The target is a bacterial DUF3253 domain-containing protein, or possibly one domain of it. The site lies along a helix and the loop that follows it, and extends to a strand and loop near the C-terminus. The binder is a nanobody, and both chains are numbered sequentially, not by an antibody numbering scheme. All complexes are computer models, and all binding outcomes are predictions drawn from them, not measurements.

Target sequence: MSDADSKITIESATSPGHTQRVDRAKYMAMRKALIAVLLTAPPGITVAEAKAALLPALPDDLFPGGDKAGWWLKAVQLDLEAKGTIGRGPDRPVRLFRVSDQR

Starting nanobody: EVQLVESGGGLVQPGGSLRLSCTASGMKGDFLEMGWYRQAPGNQRELAATISGGGNTAYADSVKGRFTISRDKNTVYLQMNSLKPEDTAVYYCHLEGEDEYLDFVSYWGQGTQVTVSS

Modelled complex:
């Protein structure tokens, strides 16, 4: 484990109770990119549409040529779903939406 | 604190056009989502149009093809064409941002009246 705390603990909506430690910089960059393309209006957009829309916004130094963007998108998606930050609709293919602050 | 300044409402005849604008001030970063909800008397507030910080848009079915949302920095515009009496409502600017703890926070404008009548 790095003393610099360069990792972040993530959960998974499909594996309750399971956690893992992943690179903080890559996680946060993918999180920012994903959240920026999601809307709160159902039914949301598909995971494929979200990936296509966010790829141009990924920092190339963290994701050279989009390397491993699919893995990171899934990891971030499942973590945010476990935390209730984003949701999914009931249809196939899966559609994602951002959970609004409903004050 | 974020402040939303709305303008552009008014009275128009059916078939007319209006352009709403909403400028956000006090933002510490980019917005996550910004748009308009509308509320007619006796009805619940409903989404009319919205745009994400990354540029994705969504529209209520009742306004598709007639309304266009767009963005210039911290200002969003709603171009409302081919207006119908059913579009009569108070239009509220809505912004969702992220605070320093990464929690989503909603802000609402005071609302602007749009009246479509002969």

In the starting model, the nanobody's CDR2 runs along target Ala36, Val37 and Leu39. Binder Glu33 and Glu96 pair with target Arg98, and binder Glu98 with target Arg31. Binder Leu32 and Phe104 cover target Ile35. Each candidate is made from, and compared with, the best design so far, called the parent.

## Candidate 1: G29S and N56I

Should the binder carry G29S and N56I, its predicted affinity rises sharply. In CDR2, Asn56 donates a hydrogen bond to the backbone of target Val37. Ile56 trades this for nonpolar contact with target Val37, Leu39, Ile45 and Ala53, and binder Gly53 gains a backbone hydrogen bond to target Ala36. Position 29 in CDR1 makes no lasting contact as either residue. Covering the hydrophobic patch is therefore the likelier source of the gain, although neither mutation is tested alone. Both are carried forward.

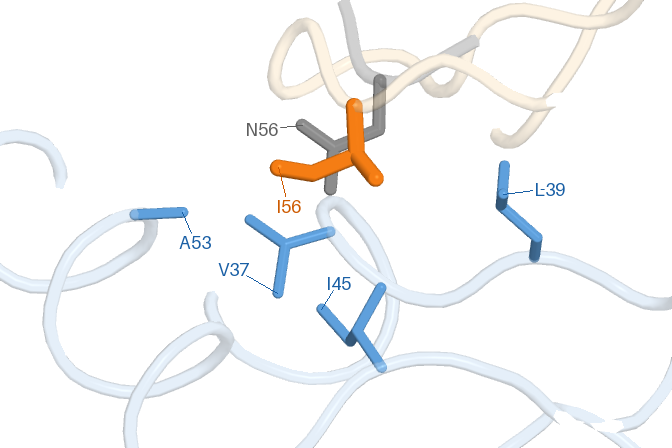
N56I beside target Val37, Leu39, Ile45 and Ala53, with the old side chain gray, the new one orange and target residues blue. Throughout, dashed lines are the polar contacts of just the one model drawn; the description keeps to bonds found in a majority of the models.

## Candidate 2: I56Y

In terms of predicted binding, I56Y is a step backward from the parent. Tyr56 still reaches target Leu39, Ile45 and Ala53 and adds a hydrogen bond to the Glu49 backbone, but it leaves Val37. Binder Ser52 also shifts its hydrogen bond from target Ala36 to Val37. The patch appears to suit a compact, branched side chain better than a long aromatic one. Ile56 stays.

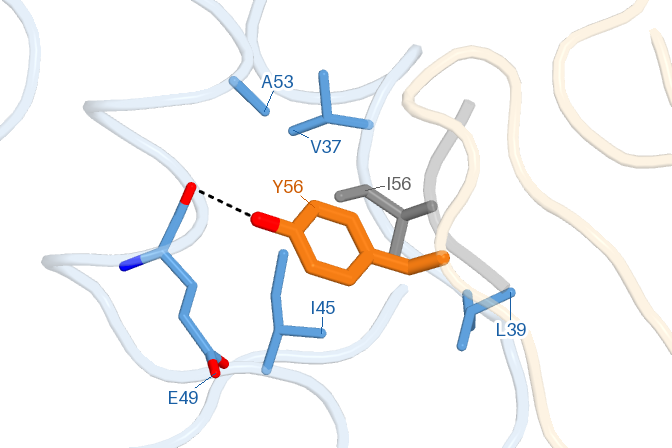
I56Y with target Val37, Leu39, Ile45, Glu49 and Ala53.

## Candidate 3: S52W

S52W, compared with the parent, is predicted to reduce affinity greatly. Ser52 in CDR2 lies against target Val37 and hydrogen-bonds to the Ala36 backbone. With tryptophan, the complex cannot be modeled reliably. The indole probably finds no room so near the target's main chain, and it cannot stand in for the small hydroxyl. Ser52 is retained.

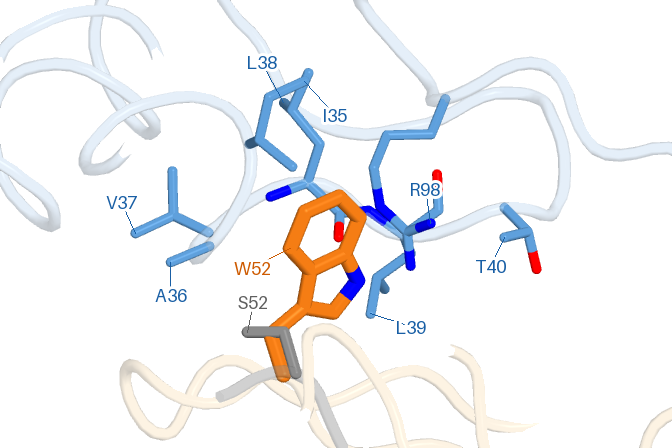
S52W laid onto the parent's pose, near target Ala36, Val37, Leu38 and Leu39.

## Candidate 4: E33N and F104E

With E33N and F104E, the nanobody is likely a far poorer binder than the parent. Glu33 in CDR1 forms a salt bridge with target Arg98, hydrogen-bonds to Thr40 and touches Leu39. Phe104 in CDR3 rests against target Ile35, Thr85 and Arg98. The candidate has no dependable binding mode. Losing the charge at position 33 or bringing one near target Ile35 could each be responsible, and neither mutation is kept.

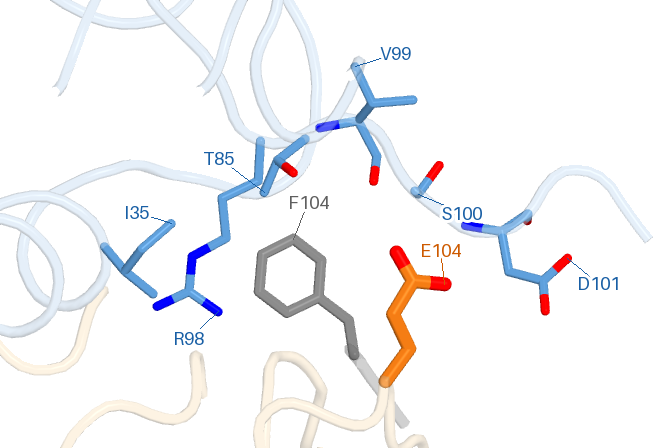
F104E with target Ile35, Thr85, Arg98 and Ser100.

## Candidate 5: S52W and F104Y

Should the binder carry S52W and F104Y, its affinity is expected to fall steeply. Tyrosine preserves the ring that meets target Ile35 and adds a hydroxyl, but the model gives no trustworthy placement. Because S52W alone has the same effect, this result says little about Tyr104. The parent stands.

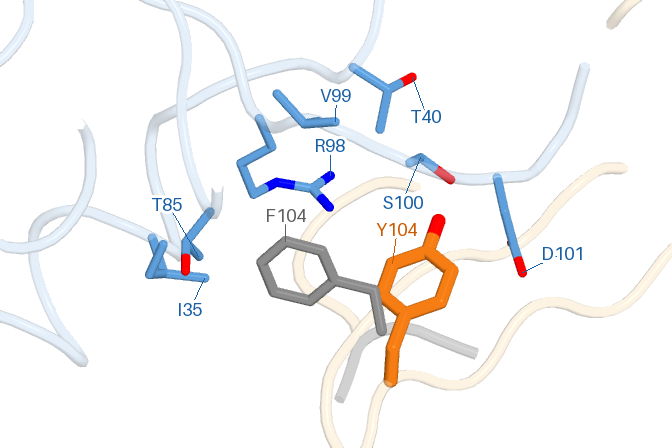
F104Y laid onto the parent's pose, with target Ile35, Thr85 and Arg98.

## Candidate 6: L32K and G54S

For modeled binding, L32K with G54S is a large step backward. Leu32 in CDR1 touches target Ile35 and Arg98, whereas Lys32 keeps only Ile35, perhaps because the arginine repels it. Ser54 in CDR2 retains glycine's backbone hydrogen bond to target Ala36 and adds contacts with Ala36 and Val37. Meanwhile, binder Ile56 loses target Ile45 and Ala53, so the added side chain may lift CDR2 off the hydrophobic patch. The two effects cannot be separated, and both mutations are dropped.

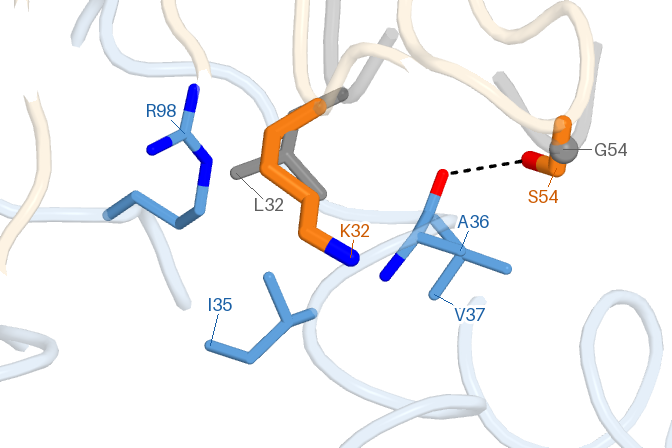
L32K and G54S with target Ile35, Ala36, Val37 and Arg98.

## Candidate 7: E33L

E33L is predicted to weaken binding severely relative to the parent. Leucine is close to glutamate in size, but its side chain can neither pair with target Arg98 nor hydrogen-bond to Thr40. No reliable complex emerges. As a single mutation, this is direct evidence that the modeled interface depends on Glu33, most plausibly through its carboxylate. Glu33 stays.

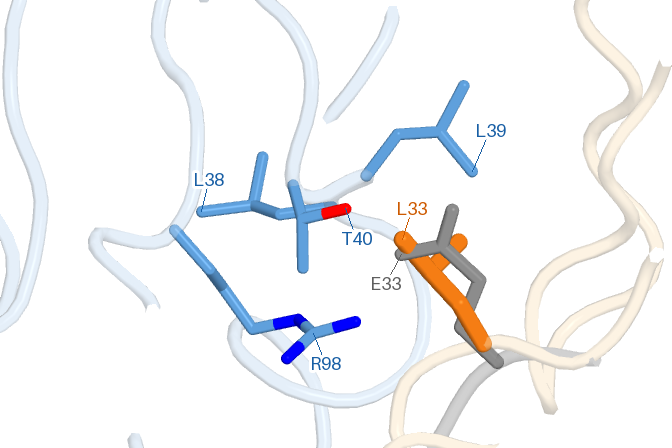
E33L laid onto the parent's pose, with target Leu38, Leu39, Thr40 and Arg98.

## Candidate 8: G54D and E98L

G54D and E98L together likely make a much poorer binder than the parent. Gly54 approaches target Ala36 backbone to backbone, where an aspartate may be crowded and short of polar partners. In CDR3, Leu98 cannot form the salt bridge that Glu98 makes with target Arg31. The binder's position becomes uncertain, leaving the share of each mutation unknown. Neither is adopted.

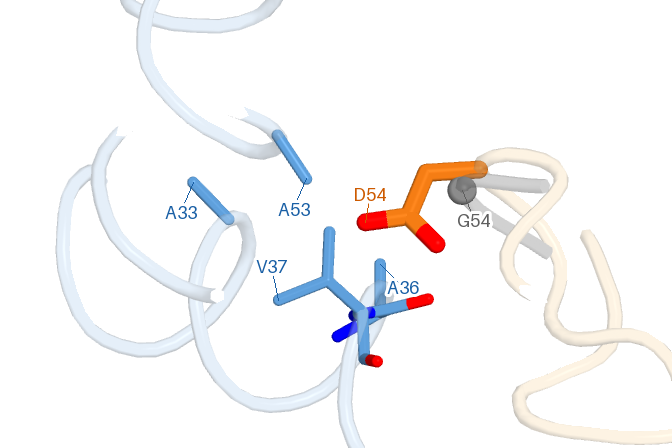
G54D laid onto the parent's pose, with target Ala33, Ala36, Val37 and Ala53.

## Candidate 9: S52N and F104A

If the binder carries S52N and F104A, its computed affinity drops sharply. Asparagine is polar but bulkier than the serine that bonds to target Ala36. Alanine removes the ring that covers target Ile35, Thr85 and Arg98. No convincing complex is found, which could reflect crowding at one position, a gap at the other, or both. The parent is unchanged.

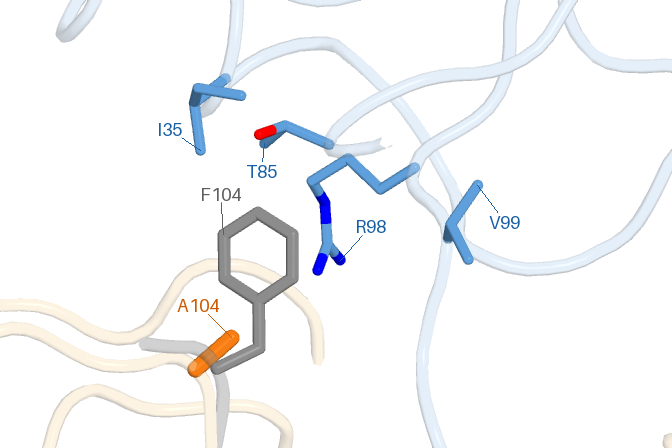
F104A laid onto the parent's pose, with target Ile35, Thr85, Arg98 and Val99.

## Candidate 10: S52M and E96T

In predicted binding, S52M with E96T is a major setback. Met52 puts a long side chain without a hydroxyl beside the backbone of target Ala36. In CDR3, Glu96 pairs with target Arg98 and hydrogen-bonds to Ser100, and the shorter, neutral threonine cannot supply that salt bridge. The model yields no dependable arrangement that would distinguish these explanations. Both mutations are discarded.

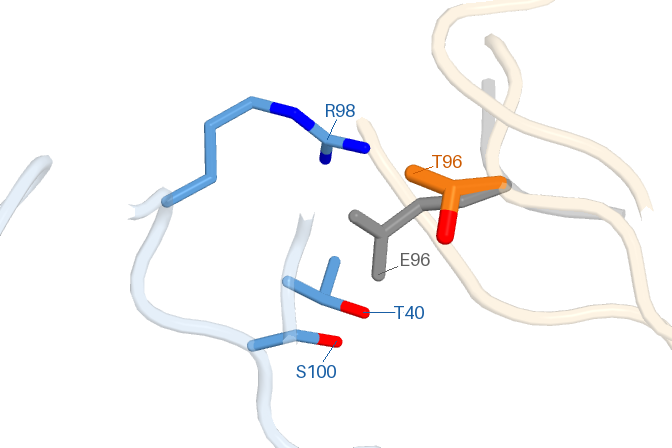
E96T laid onto the parent's pose, with target Thr40, Arg98 and Ser100.

## Candidate 11: S52T and A58G

S52T with A58G, compared with the parent, is predicted to leave affinity about the same. Thr52 keeps the hydrogen bond to target Ala36 and the contact with Val37, and also reaches Leu39. Position 58 in CDR2 only grazes target Leu39 as either residue. Binder Thr50 loses Leu39, and Gly53 loses its bond to Ala36. Position 52 thus seems to accept another small residue with a hydroxyl, but the parent is retained.

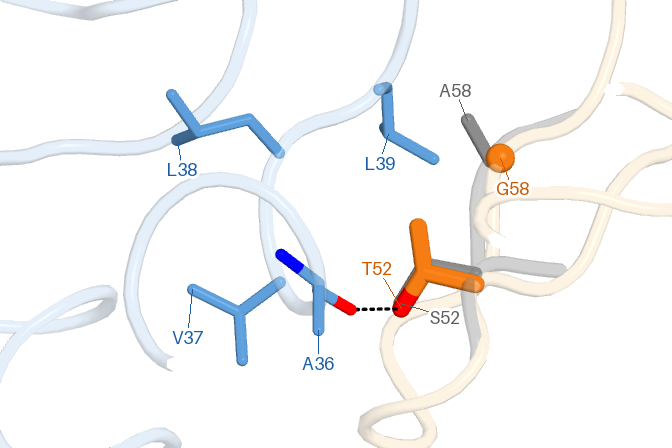
S52T and A58G with target Ala36, Val37, Leu38 and Leu39.

## Candidate 12: G53Q

With G53Q, the nanobody is likely a better binder than the parent. Gln53 in CDR2 preserves the backbone hydrogen bond to target Ala36 and now also lies against that residue. Binder Ser52 gains a hydrogen bond to the backbone of target Val37. The side chain may add buried surface while steadying a flexible, glycine-rich loop. G53Q is carried forward.

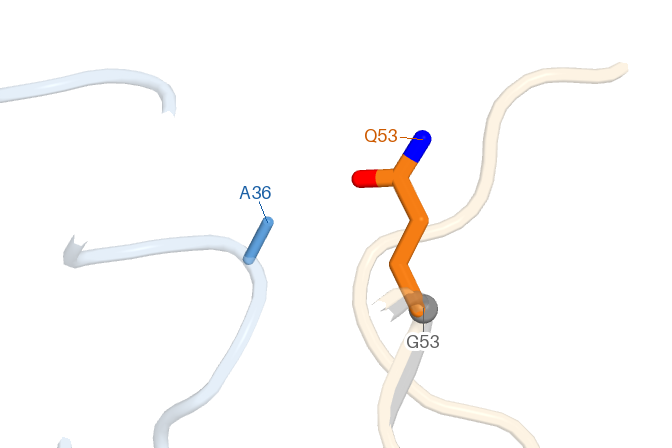
G53Q beside target Ala36.

## Candidate 13: E96D and L102R

Should the binder carry E96D and L102R, its predicted affinity rises. Asp96 keeps the salt bridge with target Arg98 and the hydrogen bond to Ser100, and adds contact with Thr40. Binder Phe104 now reaches Ser100 too, so the shorter acid may let CDR3 sit closer. Arg102, also in CDR3, lies against target Arg31 as leucine does, but brings like charges together. The contacts make Asp96 the more plausible contributor, though it is not tested alone. Both mutations enter the parent.

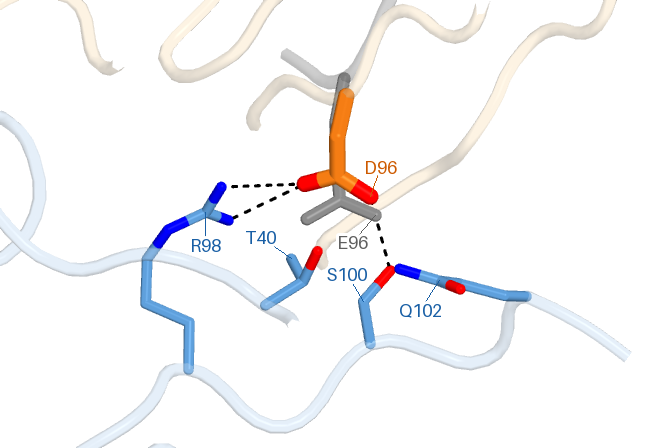
E96D with target Thr40, Arg98, Ser100 and Gln102.

## Candidate 14: I56P and F104V

In terms of predicted binding, I56P with F104V falls far behind the parent. Proline constrains the CDR2 backbone and has less reach toward target Val37, Leu39, Ile45 and Ala53. Valine offers less surface than phenylalanine to target Ile35 and its neighbors. The binder can no longer be placed with confidence, possibly because both hydrophobic contacts shrink at once. Neither mutation is kept.

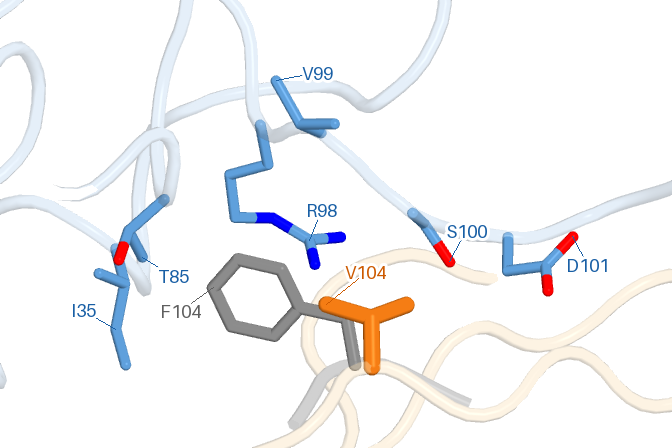
F104V laid onto the parent's pose, with target Ile35, Thr85, Arg98 and Ser100.

## Candidate 15: R102M

R102M is predicted to roughly preserve the parent's affinity. Met102 maintains contact with target Arg31 while removing the nearby positive charge. That charge therefore appears to be neither a real asset nor a serious cost, and the aliphatic part of the side chain may be what makes the contact. Arg102 remains.

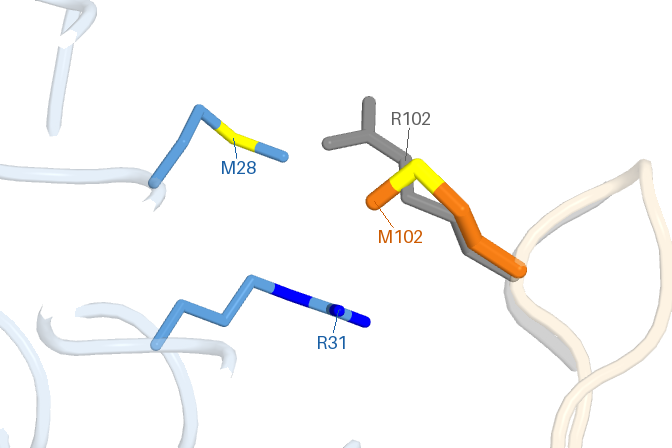
R102M with target Met28 and Arg31.

## Candidate 16: D96L and V105T

D96L and V105T likely give a poorer binder than the parent. Leu96 still touches target Arg98 but loses the salt bridge, the hydrogen bond to Ser100 and the contact with Thr40. In CDR3, Val105 only brushes target Ser100, and Thr105 has no persistent partner. A new backbone hydrogen bond from binder Leu32 to target Arg98 evidently does not compensate. Loss of the acid is the likelier cause, and both mutations are dropped.

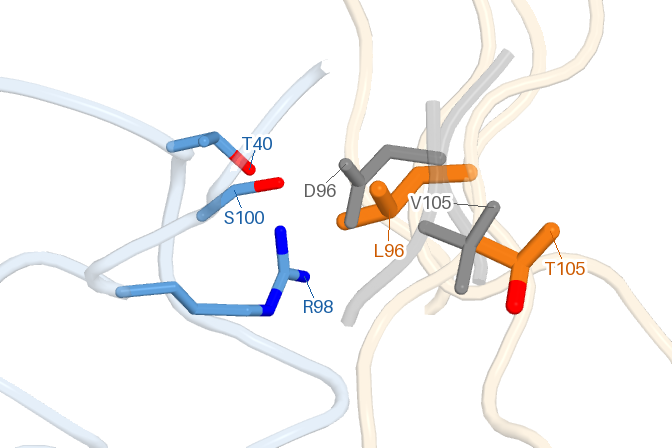
D96L and V105T with target Thr40, Arg98 and Ser100.

## Candidate 17: E33K and Q53N

If the binder carries E33K and Q53N, its modeled affinity falls steeply. The nanobody adopts a different pose, in which Lys33 touches target His18 instead of Thr40 and Arg98. Asn53 has no stable contact, whereas Gln53 engages target Ala36. Charge reversal opposite Arg98 is a plausible cause, consistent with E33L, although Q53N may contribute. The parent stands.

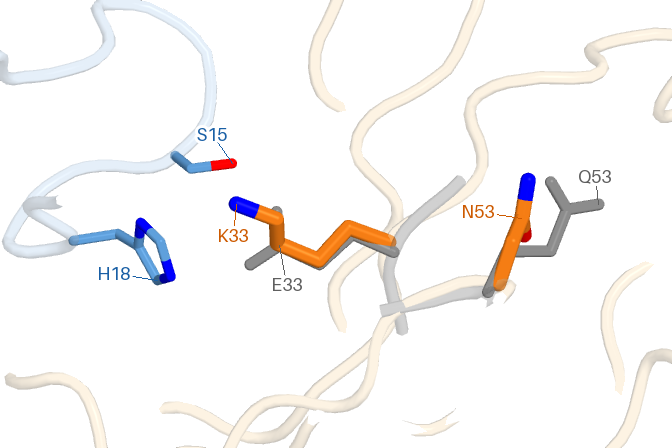
E33K and Q53N near target Ser15 and His18, with the parent laid onto the new pose.

## Candidate 18: L32F and R102P

For predicted binding, L32F with R102P is a step down from the parent. Phe32 loses the contacts that leucine makes with target Ile35 and Arg98, suggesting that the ring does not fit there. Pro102 exchanges contact along target Arg31 for a hydrogen bond from its own backbone to that residue. Binder Tyr101 moves against target Met28 and Arg31, while Ser52 loses its bond to Val37. Either mutation could account for the decline, and neither is kept.

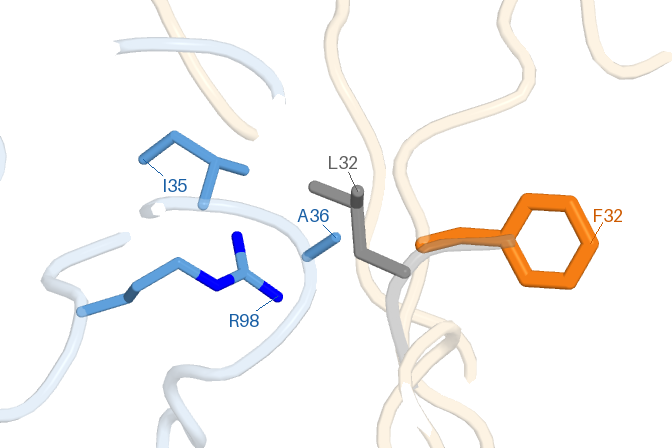
L32F with target Ile35, Ala36 and Arg98.

## Candidate 19: E33Y and I56M

E33Y with I56M, compared with the parent, is predicted to reduce affinity greatly. Tyr33 replaces the carboxylate serving target Thr40 and Arg98 with a bulky, neutral ring. Met56 remains hydrophobic but is more flexible than the isoleucine on target Val37 and Leu39. No reliable complex results. Given E33L, losing the glutamate could be enough, so methionine at position 56 cannot be judged. Both mutations are rejected.

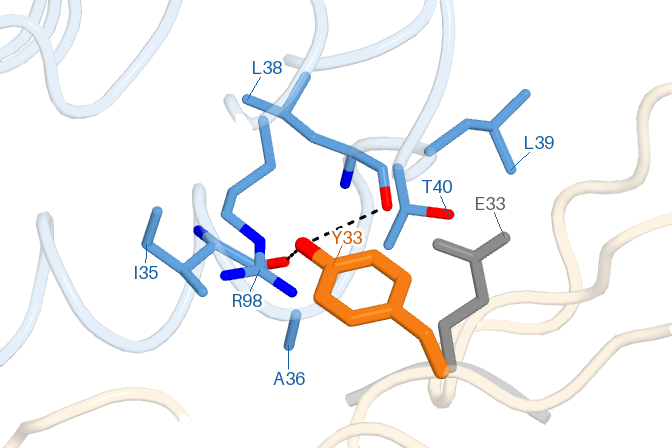
E33Y laid onto the parent's pose, with target Leu39, Thr40 and Arg98.

## The final design

The best design overall is candidate 13, which carries G29S, G53Q, N56I, E96D and L102R. Its interface is modeled with confidence, and it is predicted to bind far better than the starting nanobody.

Final sequence: EVQLVESGGGLVQPGGSLRLSCTASGMKSDFLEMGWYRQAPGNQRELAATISQGGITAYADSVKGRFTISRDKNTVYLQMNSLKPEDTAVYYCHLDGEDEYRDFVSYWGQGTQVTVSS

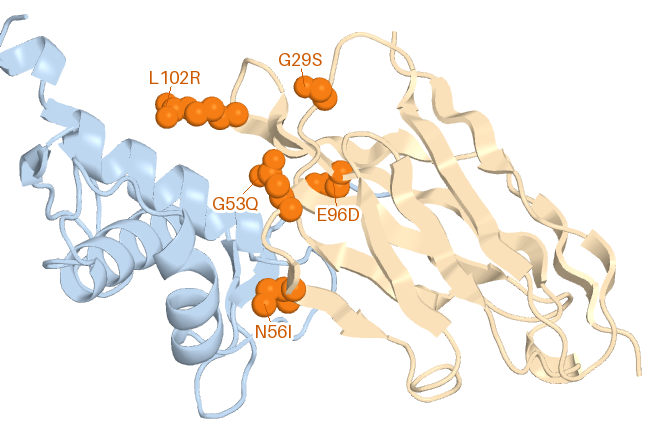
The whole final complex, with the target pale blue, the binder pale orange and side chains that differ from the start as orange spheres.

## What the target asks of a binder

The predictions favor acidic side chains around target Arg98. Binder Glu33, which also engages target Thr40, is the best-supported requirement, since every candidate replacing it fares far worse. An acid at binder position 96, aspartate in the final design, appears useful for bridging target Arg98 and Ser100.

They also favor hydrophobic cover on two surfaces. Binder Ile56 suits target Val37, Leu39, Ile45 and Ala53 better than tyrosine does. Binder Leu32 and Phe104 cover target Ile35 and flank Arg98, although both are only ever changed alongside another mutation.

Along the backbone of target Ala36 and Val37, the models prefer a close-fitting CDR2, with serine or threonine at position 52, glutamine at 53 and probably glycine at 54. At target Arg31, binder Glu98 supplies a salt bridge whose value is not isolated, and position 102 accepts arginine or methionine about equally.

The predictions argue against bulk at binder position 52 and against neutral or positive replacements for the acids facing target Arg98. More tentatively, they also disfavor shrinking or charging the hydrophobic side chains over target Ile35.